Mutations in a nanobody designed against a Verrucomicrobiota protein

The target was the carboxypeptidase regulatory-like domain-containing protein from Verrucomicrobiota, or possibly one domain of it.

Target sequence: MKTLLLSLFSIGVLVAAEPAKPATEPRPGRALEAPGVRADFLIQQDRKATVTFVDEAGKPAARGDRTVIVKVDGKDVTLEAQANGFITKEPLQAKEPAPIVVQIRAKADAKPANFRVTLNTSLCGECKRPEYGCICDH

Starting nanobody, numbered sequentially rather than by an antibody scheme: QVQLQESGGGLVQPGGSLRLSCAASGSISDTDYMGWYRQAPGKQREPVAISISGVIPSYAEPVKGRFTISRDNAQNKVYLQMNSLKPEDTAVYYCWLYNPETDTDSWGQGTQVTVSS

Backbone model:
């Protein structure tokens, strides 16, 4: 009796050790990652952009004292604070493609992390994402 | 198991419009991708338009500005409004559903769109 139970648990563990796909699919949008920074840059259906802070598990995290600057085509974009980040007050106006800079600070006087994103919502055929959030090597 | 059914294909003259619809049956997550692919005679199937809930839609370059994807999550439907149609848009159009959590997709049977004078 004990030996059969051990065999069943061994078989069950082997089945559980082979999940379908190991990598969590990337969150929609563009991941912004650097030492001490985890955020997502996302363009919504209404063309407003969000910067959402995330924890180590990829769940929304509180904004806290963090600050964000977004420049589109060299111009500052007005932001509104949200519980987990920031959203642009207006839809992004620049003609695609256009350069975006997202600057994130842990607090107002901290060293910034700067992220360069190309405003391009065209479809990437390889990864099925908008180009600004593309995860392919191109 | 999700089943997809397209409708709205047909014959139209250049410059005309068509609206494709796709109904999904079965369990669908809010995080699923929905979209449209097409396959012209002698060519490989290619993506046309993709909708992720809450995200700005993305389009293949040849259709950008002419095609509009929209999505009704409550009814598990996706639509493709096709304007200013060209002979090059002639293809079988397939509804597509992708579950990013399981990396699995589902396909409809396709609907023929023919743009000819």
């Amino acid at each position: 009796m004990k030996t059969l139970l051990l065999s069943l648990f061994s078989i069950g563990v082997l089945v559980a050790a082979e999940p379908a796909k190991p990598a969590t699919e990337p969150r929609p949008g563009r991941a912004l990652e650097a030492p001490g920074v985890r955020a997502d840059f996302l363009i919504q259906q209404d063309r407003k952009a969000t910067v959402t802070f995330v924890d180590e598990a990829g769940k929304p995290a509180a904004r806290g004292d963090r600050t964000v600057i977004v420049k589109v085509d060299g111009k500052d974009v007005t932001l509104e604070a949200q519980a987990n980040g920031f959203i642009t007050k207006e839809p992004l106006q620049a003609k695609e493609p256009a350069p975006i800079v997202v600057q994130i600070r842990a607090k107002a006087d901290a060293k910034p992390a700067n992220f360069r994103v190309t405003l391009n919502t065209s479809l990437c055929g390889e990864c099925k994402r908008p180009e600004y959030g593309c995860i392919c090597d191109h | 198991q999700v089943q997809l059914q397209e409708s709205g294909g047909g014959l139209v003259q250049p410059g005309g419009s068509l609206r494709l619809s796709c109904a999904a049956s079965g369990s669908i997550s809010d995080t699923d991708y929905m979209g449209w692919y097409r396959q012209a005679p002698g060519k490989q199937r290619e993506p046309v338009a993709i909708s992720i809930s809450g995200v700005i839609p993305s389009y293949a370059e040849p259709v950008k500005g002419r095609f509009t994807i929209s999505r009704d999550n409550a009814q598990n439907k996706v639509y493709l409004q096709m304007n200013s149609l060209k002979p090059e848009d002639t293809a079988v159009y397939y509804c597509w559903l992708y579950n990013p959590e399981t990396d699995t997709d589902s396909w409809g049977q396709g609907t023929q769109v023919t743009v000819s004078s």

All structures and binding effects described here were predicted by computation, and none was measured in a laboratory.

In the first trial, predicted affinity for the W96F/P100F/E101P variant went down. In the binder's CDR3, Phe96 kept the contact that Trp96 had made with target Lys128. Pro100 and Glu101 had only grazed target Glu25, whereas Phe100 lay against target Pro26, Arg27, Pro28 and Arg129, and Pro101 rested on Glu25. Binder Asp105 also gained a salt bridge to target Lys128. These added contacts did not explain the decline, and the starting design remained the baseline.

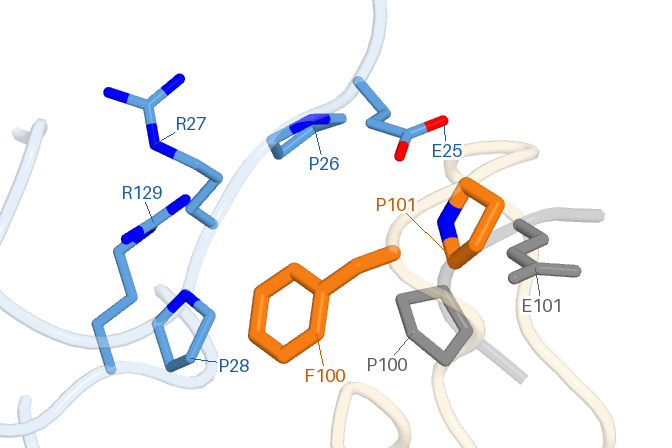
P100F and E101P near target Glu25, Pro26, Arg27, Pro28 and Arg129, with old side chains in gray, new ones in orange and target residues in blue. Throughout, dashed lines are the polar contacts of just the one model drawn; the text counts only contacts that most of the models share.

Applied to the starting design, T31S/Y98F/P100Y was predicted to be highly detrimental to binding. Binder Thr31 in CDR1 and Tyr98 in CDR3 had made no stable contact with the target, and Pro100 had only brushed it. The variant could not be placed reliably on the target, so there were no new contacts to interpret and the loss could not be traced to any one mutation.

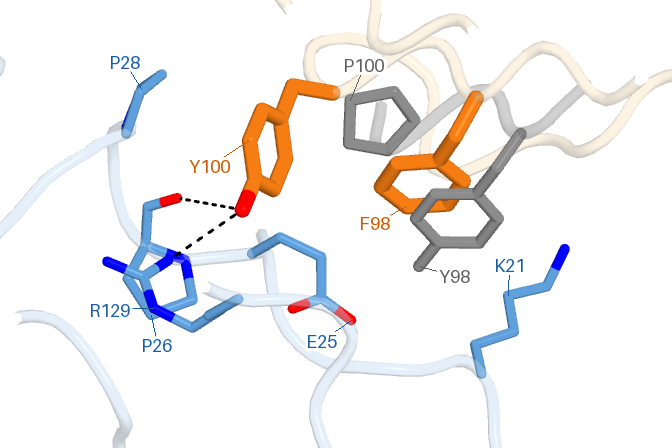
P100Y and Y98F with target Lys21, Glu25, Pro26, Pro28 and Arg129.

The I50F variant was expected to gain affinity for the target. In CDR2, Phe50 lay against target Leu123 and Lys128, as Ile50 had. Elsewhere, binder Tyr98 came into contact with Lys128, and binder Asp105 formed a salt bridge with it. The larger ring may have covered more of the leucine and of the lysine's hydrocarbon stem. This variant became the baseline.

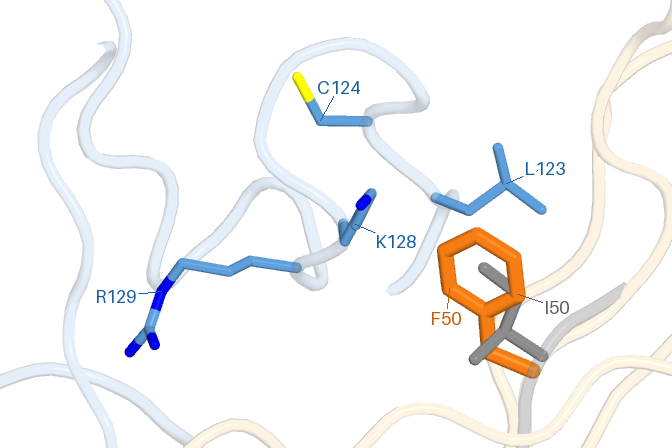
I50F beside target Leu123, Cys124, Lys128 and Arg129.

When the binder took on S58V/E101L/D105G, its modelled engagement with the target was impaired. Binder Ser58 in CDR2 had touched target Leu123 and hydrogen-bonded to the backbone of target Thr121, a bond that a valine side chain cannot make. Gly105 likewise could not keep the salt bridge to target Lys128. The binder adopted another pose, with Val58 only just reaching target Ala23 and Thr24. Leu101, replacing a peripheral glutamate, settled among target Thr50, Thr52, Gln82, Gly85, Phe86 and Ile87 and made a backbone hydrogen bond with Asn84. Losing polar anchors while adding exposed hydrophobic surface may have encouraged the move. The baseline was unchanged.

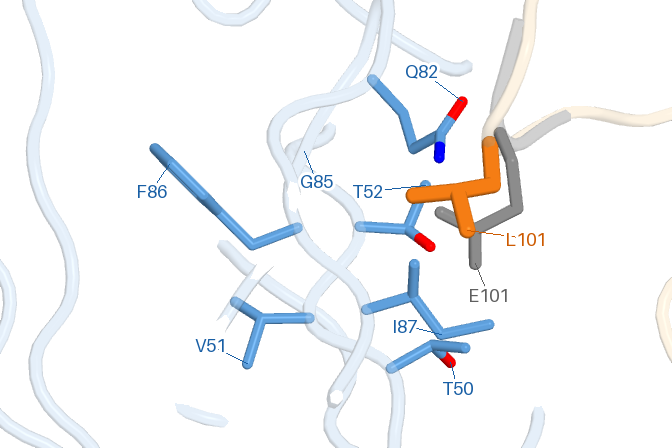
E101L with target Thr50, Thr52, Gln82, Phe86 and Ile87, the old binder being superimposed on the new pose.

Predicted affinity for the I56V variant fell sharply. In CDR2, Ile56 had made a backbone hydrogen bond with target Ile43 and had nestled against Ile43, Arg47 and Thr121. Val56 kept the bond and the contacts with Ile43 and Thr121 but no longer reached Arg47. Valine is only one carbon smaller, which suggested that this site was sensitive to being underfilled. The mutation was not kept.

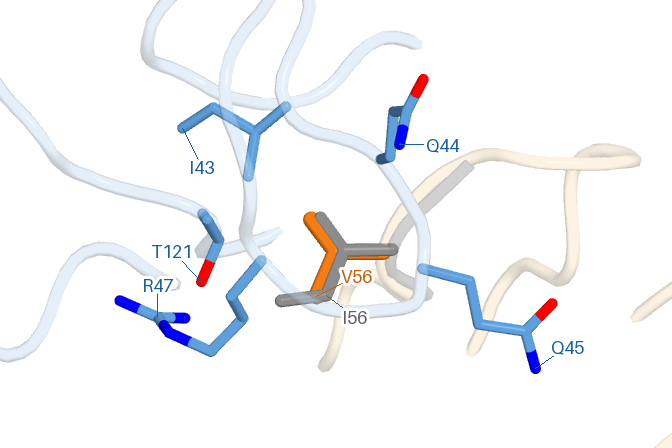
I56V among target Ile43, Gln44, Gln45, Arg47 and Thr121.

Y59I was predicted to be very damaging to binding. Tyr59 in CDR2 had engaged target Leu123 through a hydrogen bond between their backbones, which Ile59 retained. However, the pose shifted and neighboring binder Ser58 lost its hydrogen bond to target Thr121. The tyrosine may have helped to position this stretch of the binder, even though its own interaction ran through the main chain. Tyr59 was retained.

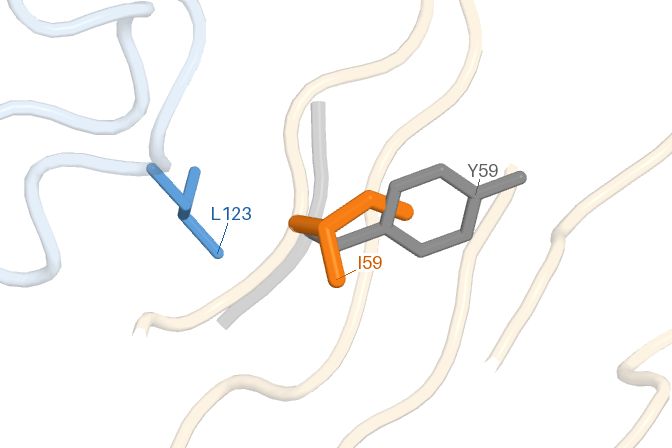
Y59I next to target Leu123.

The I56L variant was computed to gain affinity. Leu56 preserved the backbone hydrogen bond to target Ile43 and added one to target Gln44. Its side chain still touched Ile43 and Thr121, but now met Gln45 instead of Arg47. Since both leucine and valine gave up Arg47, that contact alone was unlikely to account for the valine result. Leucine keeps the volume of isoleucine but branches farther from the backbone, which probably filled the site while allowing closer main-chain pairing. I56L joined I50F in the baseline.

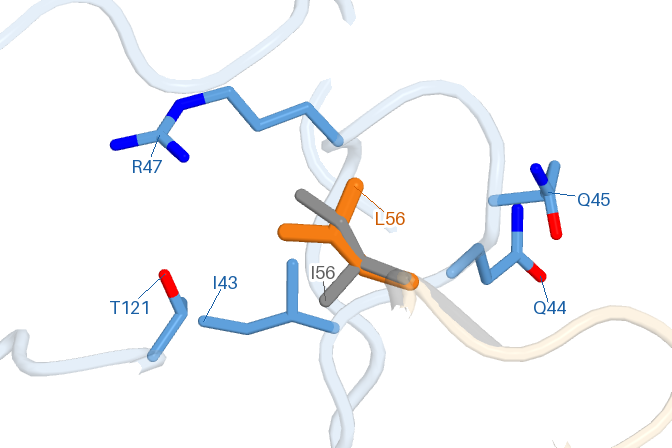
I56L among target Ile43, Gln44, Gln45, Arg47 and Thr121.

With F50I/I52V/D105E, the binder's predicted engagement with the target was enhanced. The restored Ile50 still contacted target Leu123 and Lys128, and Val52 in CDR2 touched target Pro28 as Ile52 had. Glu105 made no lasting contact, so the salt bridge to Lys128 disappeared. Binder Val55 gained contact with target Pro28 and binder Ser58 with target Pro130, while binder Ala60, Tyr98 and Glu101 drew away from target Leu123, Lys128 and Pro26, respectively. CDR2 may have seated more snugly, but no single mutation could be credited. Neither Phe50 nor the salt bridge appeared essential in this setting. The new baseline carried I52V, I56L and D105E relative to the start.

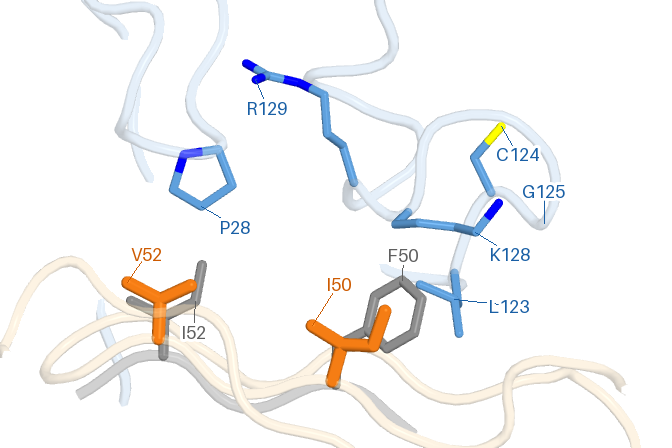
F50I and I52V with target Pro28, Leu123, Lys128 and Arg129.

Predicted affinity for the G54T/S58L/E101I variant dropped steeply. In the baseline, binder Gly54 in CDR2 made a backbone hydrogen bond with target Gln45, Ser58 sat against target Leu123 and Pro130, and Glu101 was at the edge of the interface. No dependable pose was obtained for the variant. Enlarging small residues in the contact region could have crowded it, although the individual effects were not separable. The baseline stood.

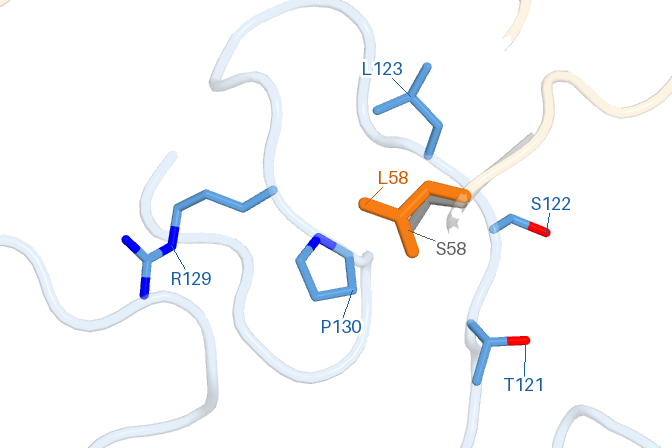
S58L near target Thr121, Ser122, Leu123, Arg129 and Pro130.

On its own, G54A was predicted to be strongly detrimental to binding. Ala54 kept the backbone hydrogen bond to target Gln45, but binder Leu56 lost its bond to target Gln44, and binder Val52 lost contact with target Pro28. Binder Pro100 moved from target Pro26 to Glu25. New interactions of framework Glu61 and Lys64 with target Ser122 and Thr121 did not compensate. Glycine permits tight approaches and backbone angles that other residues resist, so even a methyl group may have distorted the CDR2 turn. Gly54 was kept.

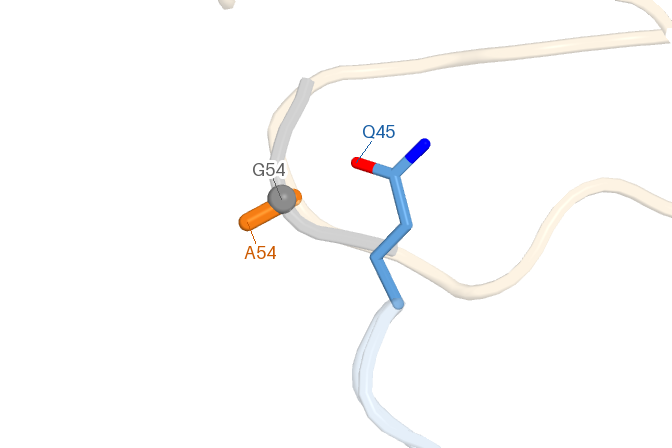
G54A beside target Gln45.

The P57F variant was expected to lose affinity. Pro57 in CDR2 had only skimmed target Gln45 and Thr121, whereas Phe57 pressed against Gln44 and Gln45. The pose shifted, bringing binder Tyr33 to target Lys128 and binder Val52 and Leu56 to target Arg129. In exchange, Val52 left target Pro28, Val55 left target Leu42, and Gly54 lost its hydrogen bond to Gln45. The rigid proline probably mattered more for shaping the loop than for touching the target, and it stayed in the baseline.

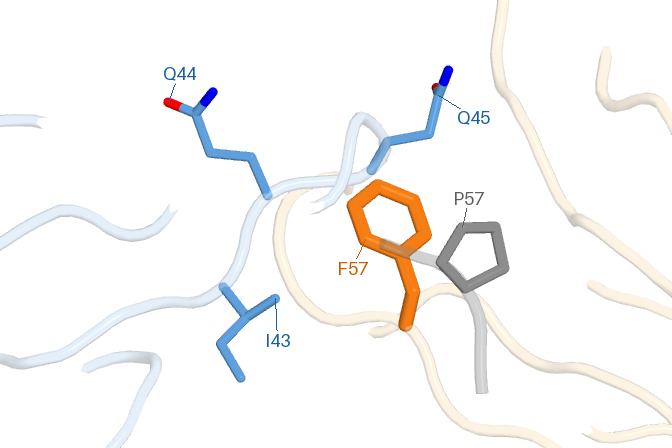
P57F near target Ile43, Gln44 and Gln45.

When the binder took on L56K, its computed engagement with the target was weakened. The backbone pairing of Leu56 with target Ile43 and Gln44 was lost along with its side-chain contacts. In a different pose, Lys56 formed a salt bridge with target Glu131 and lay against target His138, to which it also hydrogen-bonded. A charged side chain was presumably ill suited to the site beside Ile43, and its new polar partners did not make up the difference. Leu56 was retained.

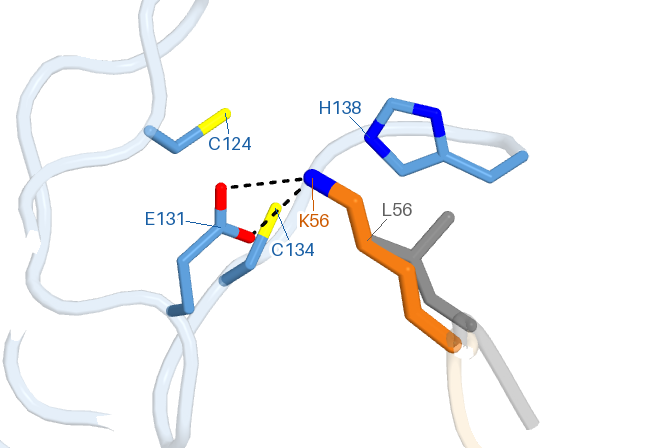
L56K with target Cys124, Glu131, Cys134 and His138, the old binder being superimposed on the new pose.

Predicted affinity for the V52A/V55A/P100G variant went down by a wide margin. Binder Ala52 still touched target Pro28, but Ala55 kept only target Leu42, whereas Val55 had spanned Leu42 and Pro28. Gly100 made just fleeting contact with target Thr24 and Pro26, where Pro100 had rested on Pro26. The backbone hydrogen bonds from binder Gly54 to target Gln45 and from binder Leu56 to target Gln44 were also lost. Together, the smaller residues probably left too little nonpolar surface to hold the loops in place. None was carried forward.

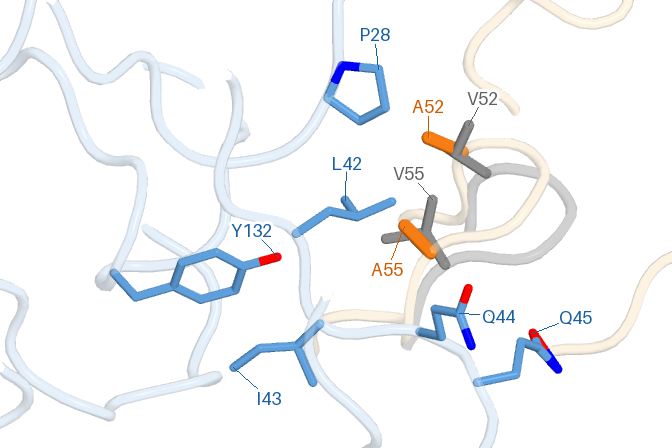
V55A and V52A near target Pro28, Leu42, Ile43, Gln44 and Tyr132.

Applied to the baseline, V55Q was predicted to be severely detrimental to binding. Binder Gln55 contacted target Pro28 and Leu42 as the valine had, and binder Glu61 gained contact with target Ser122. However, binder Val52 and Pro100 separated from target Pro28 and Pro26, and binder Leu56 lost its hydrogen bond to target Gln44. A longer, polar side chain seemed a poor match for a nonpolar patch that suited the compact valine. The baseline was unchanged.

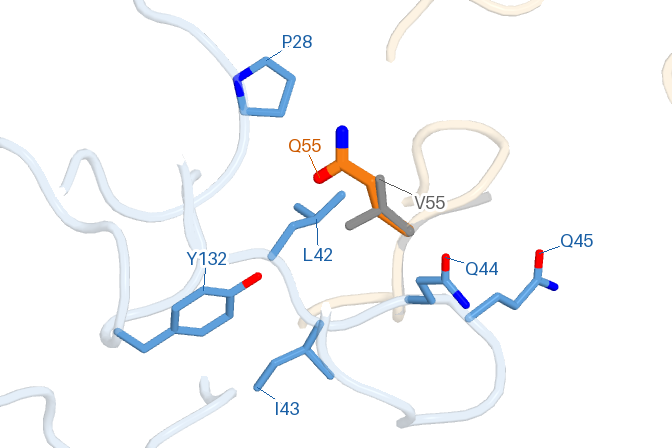
V55Q near target Pro28, Leu42, Ile43, Gln44 and Tyr132.

The Y33W/G54S/W96F variant was expected to lose affinity. In CDR1, Tyr33 had touched target Pro28 and hydrogen-bonded to the backbone of target Pro26. Trp33 kept Pro28 and reached target Lys128 and Arg129 but lacked that bond. Binder Ser54 retained the backbone bond to target Gln45, Phe96 stayed against Lys128, and Pro57 gained contact with Gln45. As with G54A, binder Leu56 lost its bond to target Gln44, consistent with a preference for glycine at position 54, although the other mutations may have contributed. This variant was not adopted.

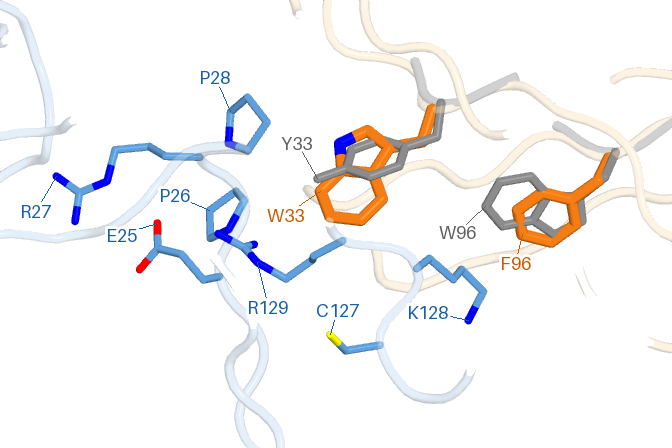
Y33W and W96F with target Pro26, Arg27, Pro28, Lys128 and Arg129.

The best design overall was the baseline from the eighth trial, carrying I52V/I56L/D105E. Its interface was modelled with confidence, and its predicted binding was far better than that of the starting design.

Final sequence: QVQLQESGGGLVQPGGSLRLSCAASGSISDTDYMGWYRQAPGKQREPVAISVSGVLPSYAEPVKGRFTISRDNAQNKVYLQMNSLKPEDTAVYYCWLYNPETDTESWGQGTQVTVSS

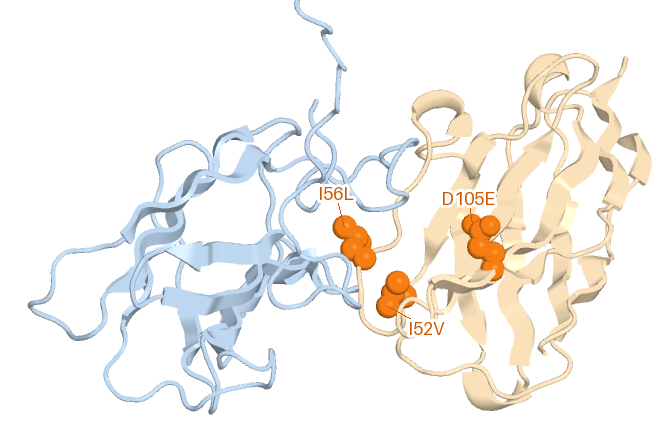
The whole final complex, with the target in pale blue, the binder in pale orange and the side chains that differ from the start as orange spheres.

Overall, the predictions favored an interface carried by CDR2, with its backbone paired to target Ile43, Gln44 and Gln45 on one side and Leu123 on the other. Binder position 56 called for a hydrophobic side chain of sufficient size, with leucine ahead of isoleucine. Glycine was preferred at 54, valine at 55 against target Pro28 and Leu42, proline at 57 and tyrosine at 59. Isoleucine or phenylalanine at 50 covered target Leu123 and Lys128, and valine or isoleucine at 52 met Pro28. The small, polar Ser58 was replaced only in combinations, all of which fared worse.

Around this core, the best design held target Pro26 with binder Tyr33 and Pro100, target Lys128 with binder Trp96, and target Leu123 and Gly125 with framework Pro47. Framework Glu61 and Lys64 hydrogen-bonded to target Ser122, and Lys64 formed a salt bridge with target Glu96. The predictions argued against adding a side chain at binder position 54, placing a polar residue at 55, shrinking or charging 56, or replacing Pro57 with a bulky ring. They gave little reward for extra contacts that came at the expense of CDR2 backbone pairing.